Nanobody design against a Ruegeria DUF2141 protein

The target is a DUF2141 domain-containing protein from Ruegeria, possibly just one domain of it. The binder is a 113-residue nanobody, numbered sequentially like the target and not by an antibody scheme.

Target sequence: MIKTAFFAGLMALAASQATAGDIQIDITGVDAGRGGVIHVLAFDDKTAFDQSQMAKIVGYAKIPASGSTVSGTLENQKPGQLAIMIHHDQNDNGQFEMKGPIPQEGWAYSKGAGVRSLPAFEDAAIEYDGNTSSLGLKMNYAN

Starting nanobody: DVQLQASGGGSVQAGGSLRLSCVASQNFKRMLPWGWYRQVPGSQRERVALIFGQASAYAGSVEGRFTISRDNAKNSIYLQMNNLKPEDSAVYYCRAFDSDSYWGQGTQVTVSS

Predicted structure:
């Protein structure tokens, strides 16, 4: 019995651009008294996320730390897996303050990952469908 | 007003080199992503290089041939383009990630075979 499963011409992949959409990011638990800004970074690649390869982000927003709840938008995000990392840069100096064993600034990850340890991509990744949507994250502080 | 001026484009033969420059009217912020993008007419704009803090990354099609760098004292980023190929022909733009400003005219790079 021969299994004849040759489909020539199955390819329509290149004609279908991925639909892209905006994701509103709502951040709660922000300590506005610390000042500064909040960086929102999106990754769609496991290696880039796991190794903090910041130049391989696919989305970015910078949000003033102006209240206990703040919002920003990740624009034009393609469907697929997406992990979101948030950093409260209290000095607005453009540096991650990760000196020593204790984080010095606020952080959050999608799906509430990373509260007790650095998450892997799989711990934080959501499945984004390409539609306009919103996502809530809660800021964490060690001090 | 922040203005971004990209320059250094031109015509070269395949295998040649060009260096693009982009200067901003204000100081670059280290934790703001800055990048080079390119667009061929009729295609979507693509990111070819990004610098963010101490990190840089490249599109696969240019990795090993292009180098992005930043000089904070001159408020400039650069794109060194080596071993240019005809498919590198495009209008090149520089832009920060969070900028909604006009992309500007860009700088034309034309690589002939």
């Amino acid at each position: 019995m021969i299994k004849t499963a040759f489909f020539a011409g199955l390819m329509a992949l290149a004609a279908s651009q991925a639909t892209a959409g905006d994701i509103q990011i709502d951040i709660t638990g922000v300590d506005a008294g610390r000042g500064g800004v909040i960086h929102v970074l999106a990754f769609d690649d496991k290696t880039a996320f796991d190794q903090s390869q910041m130049a391989k982000i696919v989305g970015y927003a910078k949000i003033p730390a102006s209240g206990s709840t703040v919002s920003g938008t990740l624009e034009n995000q393609k469907p697929g897996q997406l992990a979101i990392m948030i950093h409260h840069d209290q000095n607005d100096n453009g540096q991650f303050e990760m000196k020593g064993p204790i984080p010095q600034e606020g952080w959050a990850y999608s799906k509430g990952a990373g509260v007790r340890s650095l998450p892997a991509f799989e711990d934080a990744a959501i499945e984004y469908d390409g539609n306009t949507s919103s996502l809530g994250l809660k800021m964490n502080y060690a001090n | 007003d922040v203005q971004l001026q990209a320059s250094g484009g031109g015509s070269v033969q395949a295998g040649g080199s060009l260096r693009l420059s982009c200067v901003a009217s204000q100081n670059f912020k280290r934790m703001l992503p800055w990048g080079w993008y390119r667009q061929v007419p009729g295609s979507q704009r693509e990111r070819v290089a990004l610098i963010f803090g101490q990190a840089s990354a490249y599109a696969g099609s240019v990795e090993g041939r292009f180098t992005i760098s930043r000089d904070n004292a001159k408020n400039s980023i650069y794109l060194q383009m080596n071993n240019l190929k005809p498919e590198d022909s495009a209008v090149y733009y520089c832009r920060a990630f969070d900028s909604d400003s006009y992309w500007g005219q860009g700088t034309q790079v034309t690589v002939s075979s």

The site spans target strands bearing Leu41, Tyr60 and Lys62 and neighbouring loops, including Met54 to Ile57 and Asp92 to Phe96. At the start, binder CDR1 and CDR3 both reach Tyr60, while CDR2 lies against the Met54 loop.

All structures and outcomes here come from computation, and none is a laboratory measurement. Each step changes the parent sequence, meaning the best design so far.

Step 1. The binder bearing leucine 32 to glutamate and phenylalanine 52 to glutamine is predicted to engage the target far less tightly than the parent sequence. Originally, Leu32 in CDR1 rests on target Tyr60, and Phe52 in CDR2 on target Leu41, Met54, Ile57 and Tyr60. The variant has no reliable placement, plausibly because polar groups suit this greasy surface poorly.

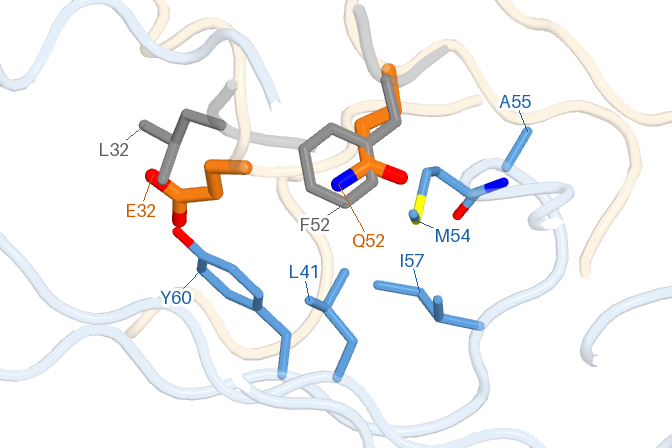
Leucine 32 to glutamate and phenylalanine 52 to glutamine near target Leu41, Met54, Ile57 and Tyr60, with old side chains gray, new ones orange and target residues blue. These views use one predicted model apiece and draw its polar contacts as dashes; the description keeps to bonds found in a majority of the models.

Step 2. With alanine 55 to leucine and serine 56 to tyrosine, the variant looks like a much worse binder in the prediction. Both original CDR2 residues only graze the target's Ala55. The variant finds no dependable position, perhaps because two bulky replacements crowd the target loop.

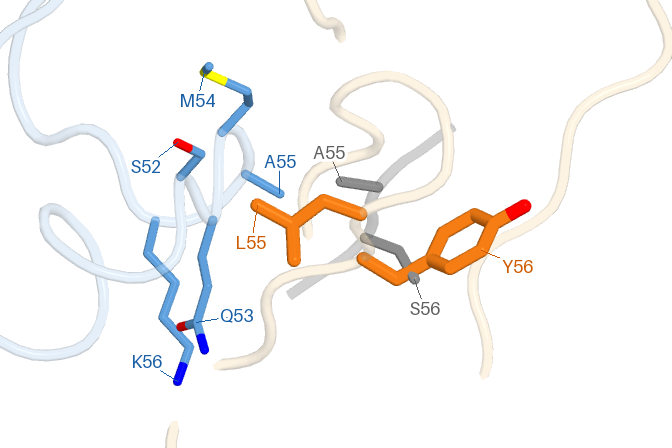
Alanine 55 to leucine and serine 56 to tyrosine, overlaid on the earlier design's pose beside target Ser52 to Lys56.

Step 3. Predicted affinity following phenylalanine 52 to methionine and aspartate 98 to tyrosine turns out far lower, with no clear binding geometry. Asp98 in CDR3 has no consistent target contact beforehand, so suspicion falls on Phe52. A flexible methionine may not replace its flat ring, though the new tyrosine could also interfere.

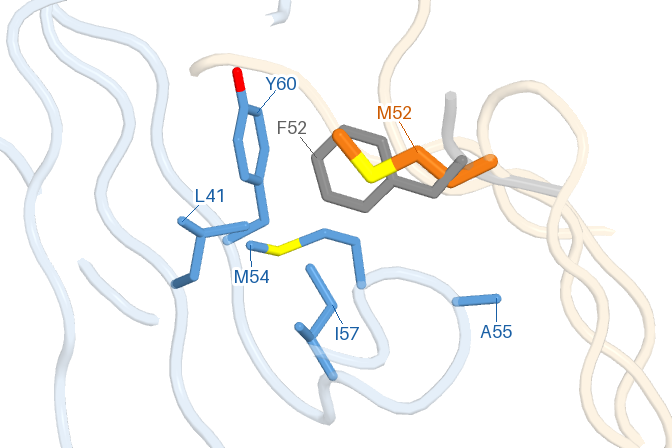
Phenylalanine 52 to methionine near target Leu41, Met54, Ile57 and Tyr60.

Step 4. With proline 33 to valine and alanine 55 to glutamate, computed affinity increases greatly. Binder Glu55 hydrogen-bonds to the backbone of target Met54 and Ala55, where alanine made only a glancing contact. Val33 in CDR1 keeps proline's contact with target Tyr60 but not Ile57.

The pose also shifts. Binder Arg30 gains a backbone hydrogen bond to target Lys62, despite their like charges, and Phe52 reaches target Ala55. Binder Met31 leaves target Gly94 and Phe96, and Leu32 leaves Tyr60. Neither change can take sole credit, and both are carried forward.

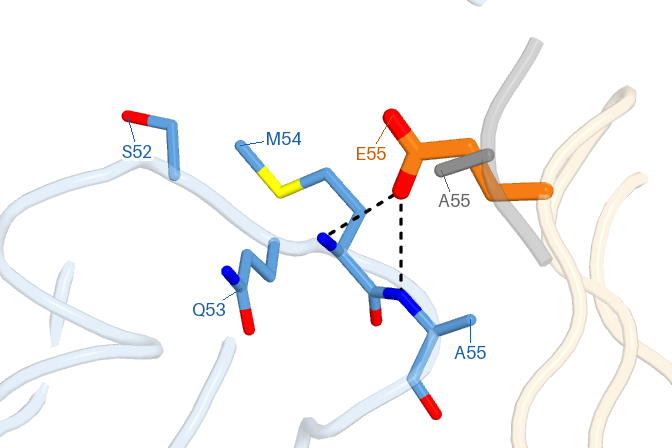
Alanine 55 to glutamate beside target Ser52, Gln53, Met54 and Ala55.

Step 5. Glutamate 55 to arginine with phenylalanine 97 to leucine makes for a much worse predicted binder, whose placement is uncertain. Arginine cannot accept hydrogen bonds from the target backbone as glutamate can, and leucine removes the CDR3 ring that lies on target Tyr60. Either loss could matter.

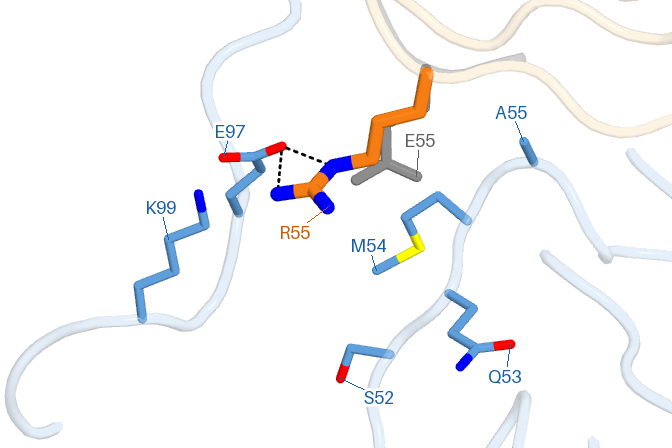
Glutamate 55 to arginine near target Ser52 to Ala55, Glu97 and Lys99.

Step 6. The binder bearing alanine 57 to aspartate and serine 99 to glutamate is expected to engage the target more tightly than the parent sequence. Asp57 in CDR2 retains alanine's packing on target Ala55 and Lys56 and adds a salt bridge to that lysine. In CDR3, Glu99 settles against target Pro64, where serine only brushed Lys62 and Pro64. Both may help, and both join the parent sequence.

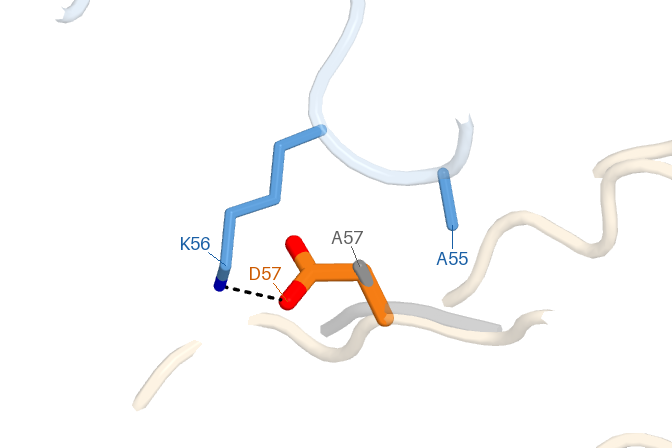
Alanine 57 to aspartate beside target Ala55 and Lys56.

Step 7. The variant with leucine 50 to alanine and serine 56 to asparagine looks like a far worse binder in the model. Leu50 in CDR2 packs against target Ala55 and Ile57, whereas alanine only skims Ala55. Asn56 stays as peripheral as serine. Lost hydrophobic packing is the likely cost, even though binder Phe52 gains contact with target Phe96.

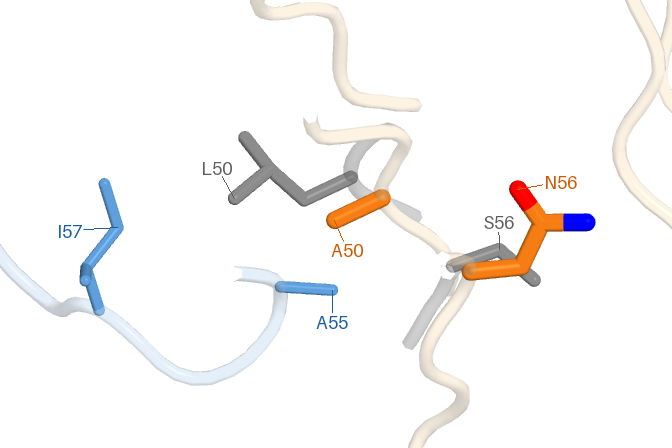
Leucine 50 to alanine and serine 56 to asparagine near target Ala55 and Ile57.

Step 8. Modelled affinity following leucine 50 to isoleucine and aspartate 98 to asparagine turns out much lower. Isoleucine loses the same packing as alanine did, suggesting that leucine's shape matters as well as its greasiness. Binder Asp98 by now forms a salt bridge with target Lys62, which neutral asparagine reduces to a hydrogen bond.

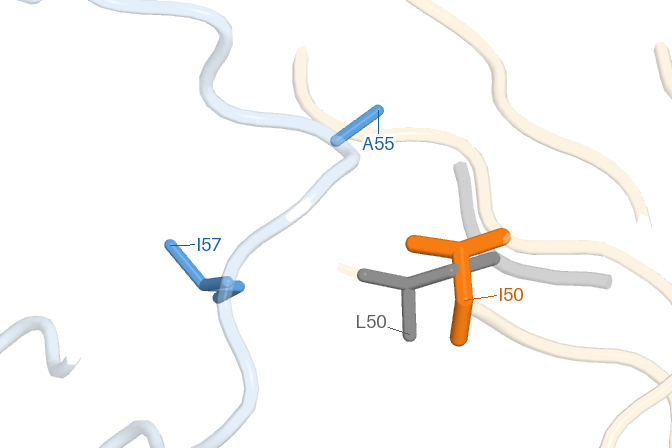
Leucine 50 to isoleucine near target Ala55 and Ile57.

Step 9. With arginine 30 to lysine and phenylalanine 97 to glutamate, expected affinity decreases sharply, and no trustworthy pose emerges. In the parent sequence, Arg30 in CDR1 bonds to target Lys62 through backbone, which lysine could in principle preserve. Replacing the ring on target Tyr60 with a charge seems the harsher change.

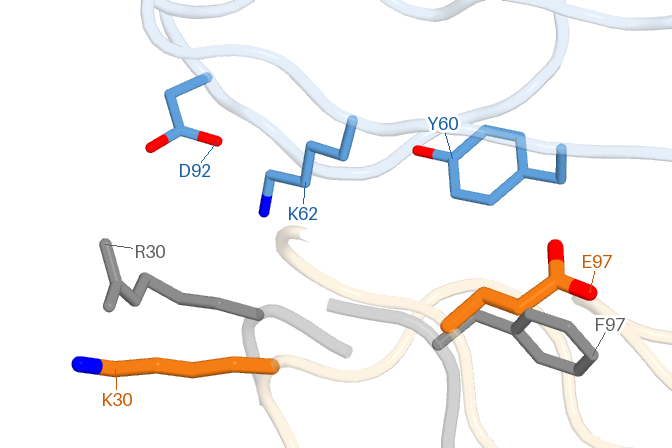
Arginine 30 to lysine and phenylalanine 97 to glutamate near target Tyr60, Lys62 and Asp92.

Step 10. Phenylalanine 28 to isoleucine with arginine 30 to lysine makes for a better predicted binder. Lys30 keeps the backbone bond to target Lys62 and adds packing and a salt bridge with target Asp92. Binder Phe52 also reaches target Phe96. Neither residue at CDR1 position 28 contacts the target steadily, though an indirect effect is possible. Both changes are kept, and the result points to Glu97 as the problem in step 9.

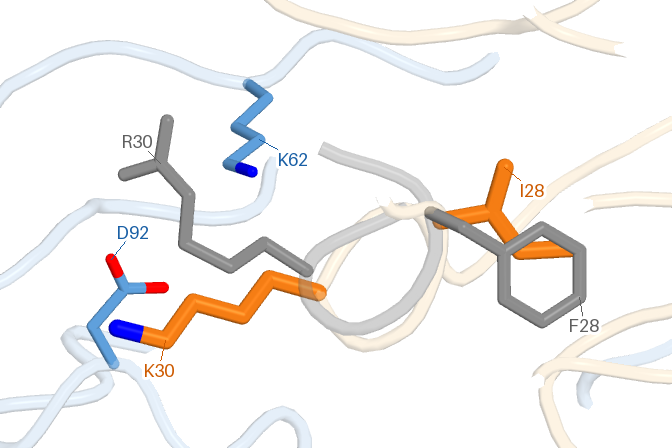
Arginine 30 to lysine and phenylalanine 28 to isoleucine, with target Lys62 and Asp92.

Step 11. The binder bearing phenylalanine 97 to methionine and serine 101 to threonine is predicted to engage the target about as tightly as the parent sequence. Methionine still covers target Tyr60, so a ring appears optional here. Thr101 in CDR3 turns a marginal contact with target Glu75 into a hydrogen bond, and binder Asp98 packs against target Lys62. With no net gain, the parent sequence stands.

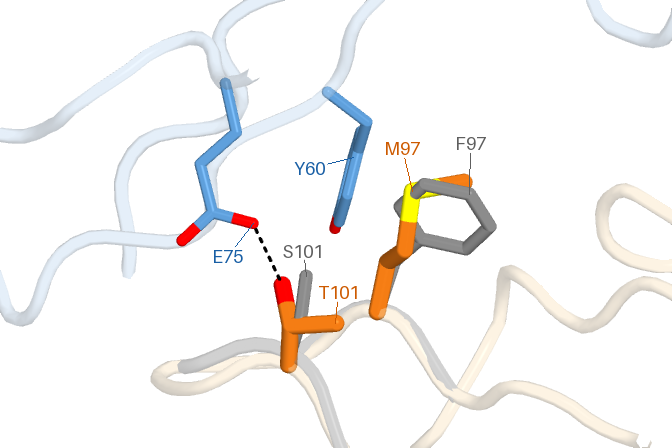
Phenylalanine 97 to methionine and serine 101 to threonine beside target Tyr60 and Glu75.

Step 12. In the model, the variant with tryptophan 34 to phenylalanine and serine 101 to threonine looks neither better nor worse, and it is not kept. Neither ring at CDR1 position 34 makes lasting target contact. This time Thr101 merely grazes target Glu75, so its hydrogen bond seems unreliable.

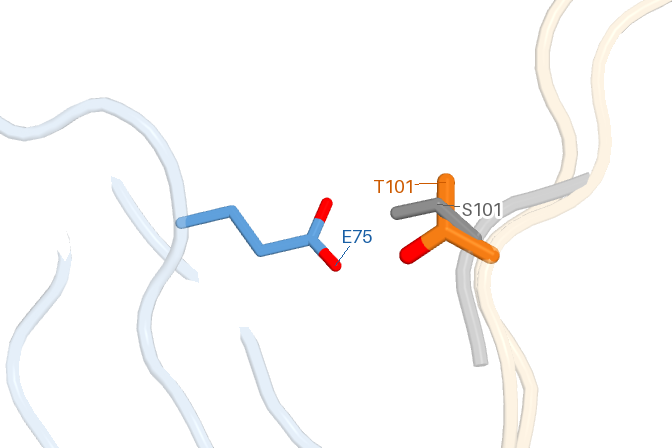
Serine 101 to threonine near target Glu75.

Step 13. Computed affinity following leucine 32 to glycine and phenylalanine 52 to valine turns out far lower. In the parent sequence, Leu32 now rests on target Gly94 and Phe96, while Phe52 spans target Leu41, Met54, Ala55, Ile57, Tyr60 and Phe96. Shrinking both probably hollows out the hydrophobic core of the interface, and the variant cannot be placed with confidence.

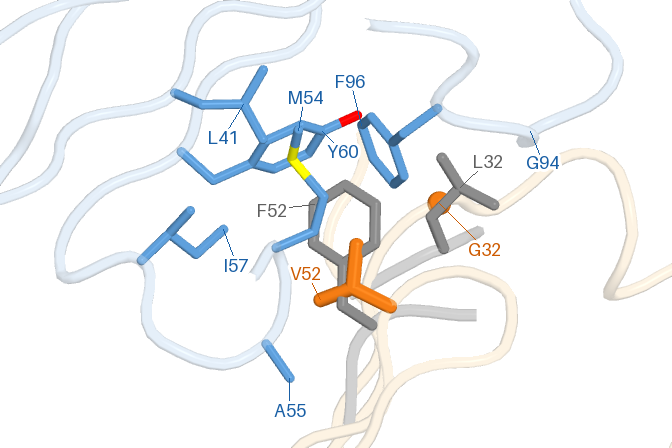
Leucine 32 to glycine and phenylalanine 52 to valine near target Leu41, Met54, Ile57, Tyr60, Gly94 and Phe96.

Step 14. With lysine 30 to glutamate and leucine 32 to tyrosine, predicted affinity decreases steeply. Glu30 retains the backbone bond to target Lys62 but faces target Asp92 with a like charge in place of a salt bridge. Tyr32 packs on target His39, Asn93 and Gly94 and hydrogen-bonds to Asp92 and Asn93, yet both it and Phe52 lose contact with target Phe96. Repulsion and lost packing apparently outweigh the new bonds.

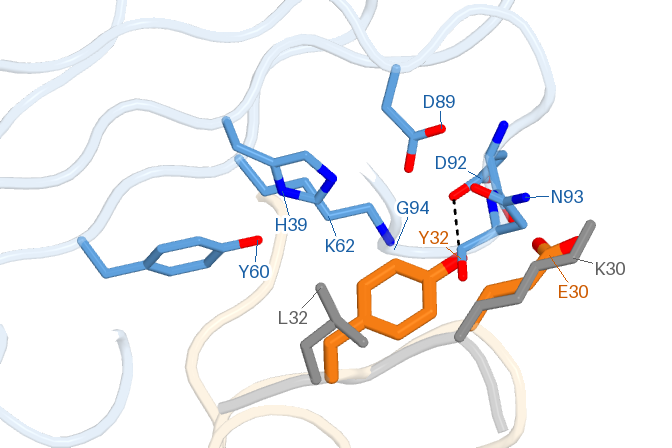
Lysine 30 to glutamate and leucine 32 to tyrosine near target His39, Lys62, Asp92, Asn93 and Gly94.

Step 15. Phenylalanine 52 to tyrosine with aspartate 57 to lysine makes for a far worse modelled binder, without a settled pose. Tyrosine brings a hydroxyl to the hydrophobic patch, and lysine replaces the salt bridge partner of target Lys56 with another positive charge. Either could be responsible.

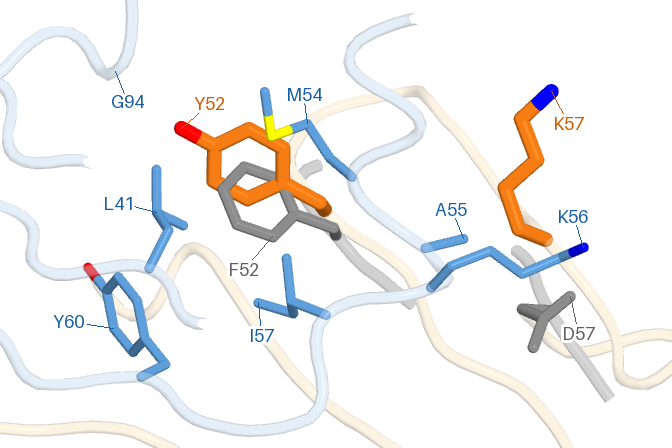
Phenylalanine 52 to tyrosine and aspartate 57 to lysine near target Leu41, Met54, Lys56, Ile57 and Tyr60.

Step 16. The binder bearing phenylalanine 52 to leucine and glutamate 99 to asparagine is expected to engage the target less tightly than the parent sequence. Leu52 holds on to target Met54, Ile57 and Phe96 but misses Leu41, Ala55 and Tyr60. Asn99 leaves target Pro64 and only skims Lys62 and Ile63. A new backbone hydrogen bond between binder Asp98 and target Lys62 does not seem to compensate.

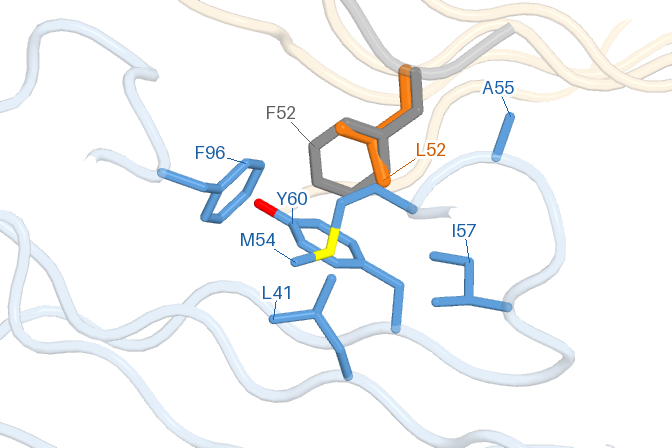
Phenylalanine 52 to leucine among target Leu41, Met54, Ala55, Ile57, Tyr60 and Phe96.

The best design is the one from step 10, carrying Ile28, Lys30, Val33, Glu55, Asp57 and Glu99. Its interface is modelled with confidence, and it is predicted to bind far better than the starting nanobody.

Final nanobody: DVQLQASGGGSVQAGGSLRLSCVASQNIKKMLVWGWYRQVPGSQRERVALIFGQESDYAGSVEGRFTISRDNAKNSIYLQMNNLKPEDSAVYYCRAFDEDSYWGQGTQVTVSS

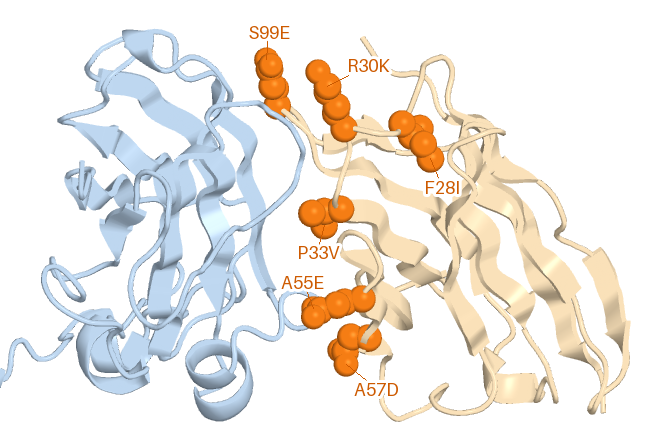
The final complex, with the target pale blue, the binder pale orange and side chains that differ from the start as orange spheres.

Against this target, the predictions favor a closely fitted hydrophobic centre. Binder Phe52 covers the patch around target Met54, Ile57 and Tyr60, and every variant replacing it fares worse, although each carries a second change. Leucine suits position 50, against target Ala55 and Ile57, and position 32, against Gly94 and Phe96. Target Tyr60 also takes binder Val33 and a phenylalanine or methionine at 97.

Around that centre, the predictions favor matched polar partners: binder Lys30 for target Asp92, Asp57 for Lys56, Asp98 for Lys62, and Glu55 for the backbone of Met54 and Ala55. Binder Glu99 rests on target Pro64, while two unchanged arginines complete the rim, Arg47 bonding to the target's Ile57 backbone and Arg95 pairing with Glu75. The changes to avoid are those that shrink or add polarity to the central side chains, reverse the charges at binder positions 30, 55 or 57, or trade hydrophobic packing for extra hydrogen bonds.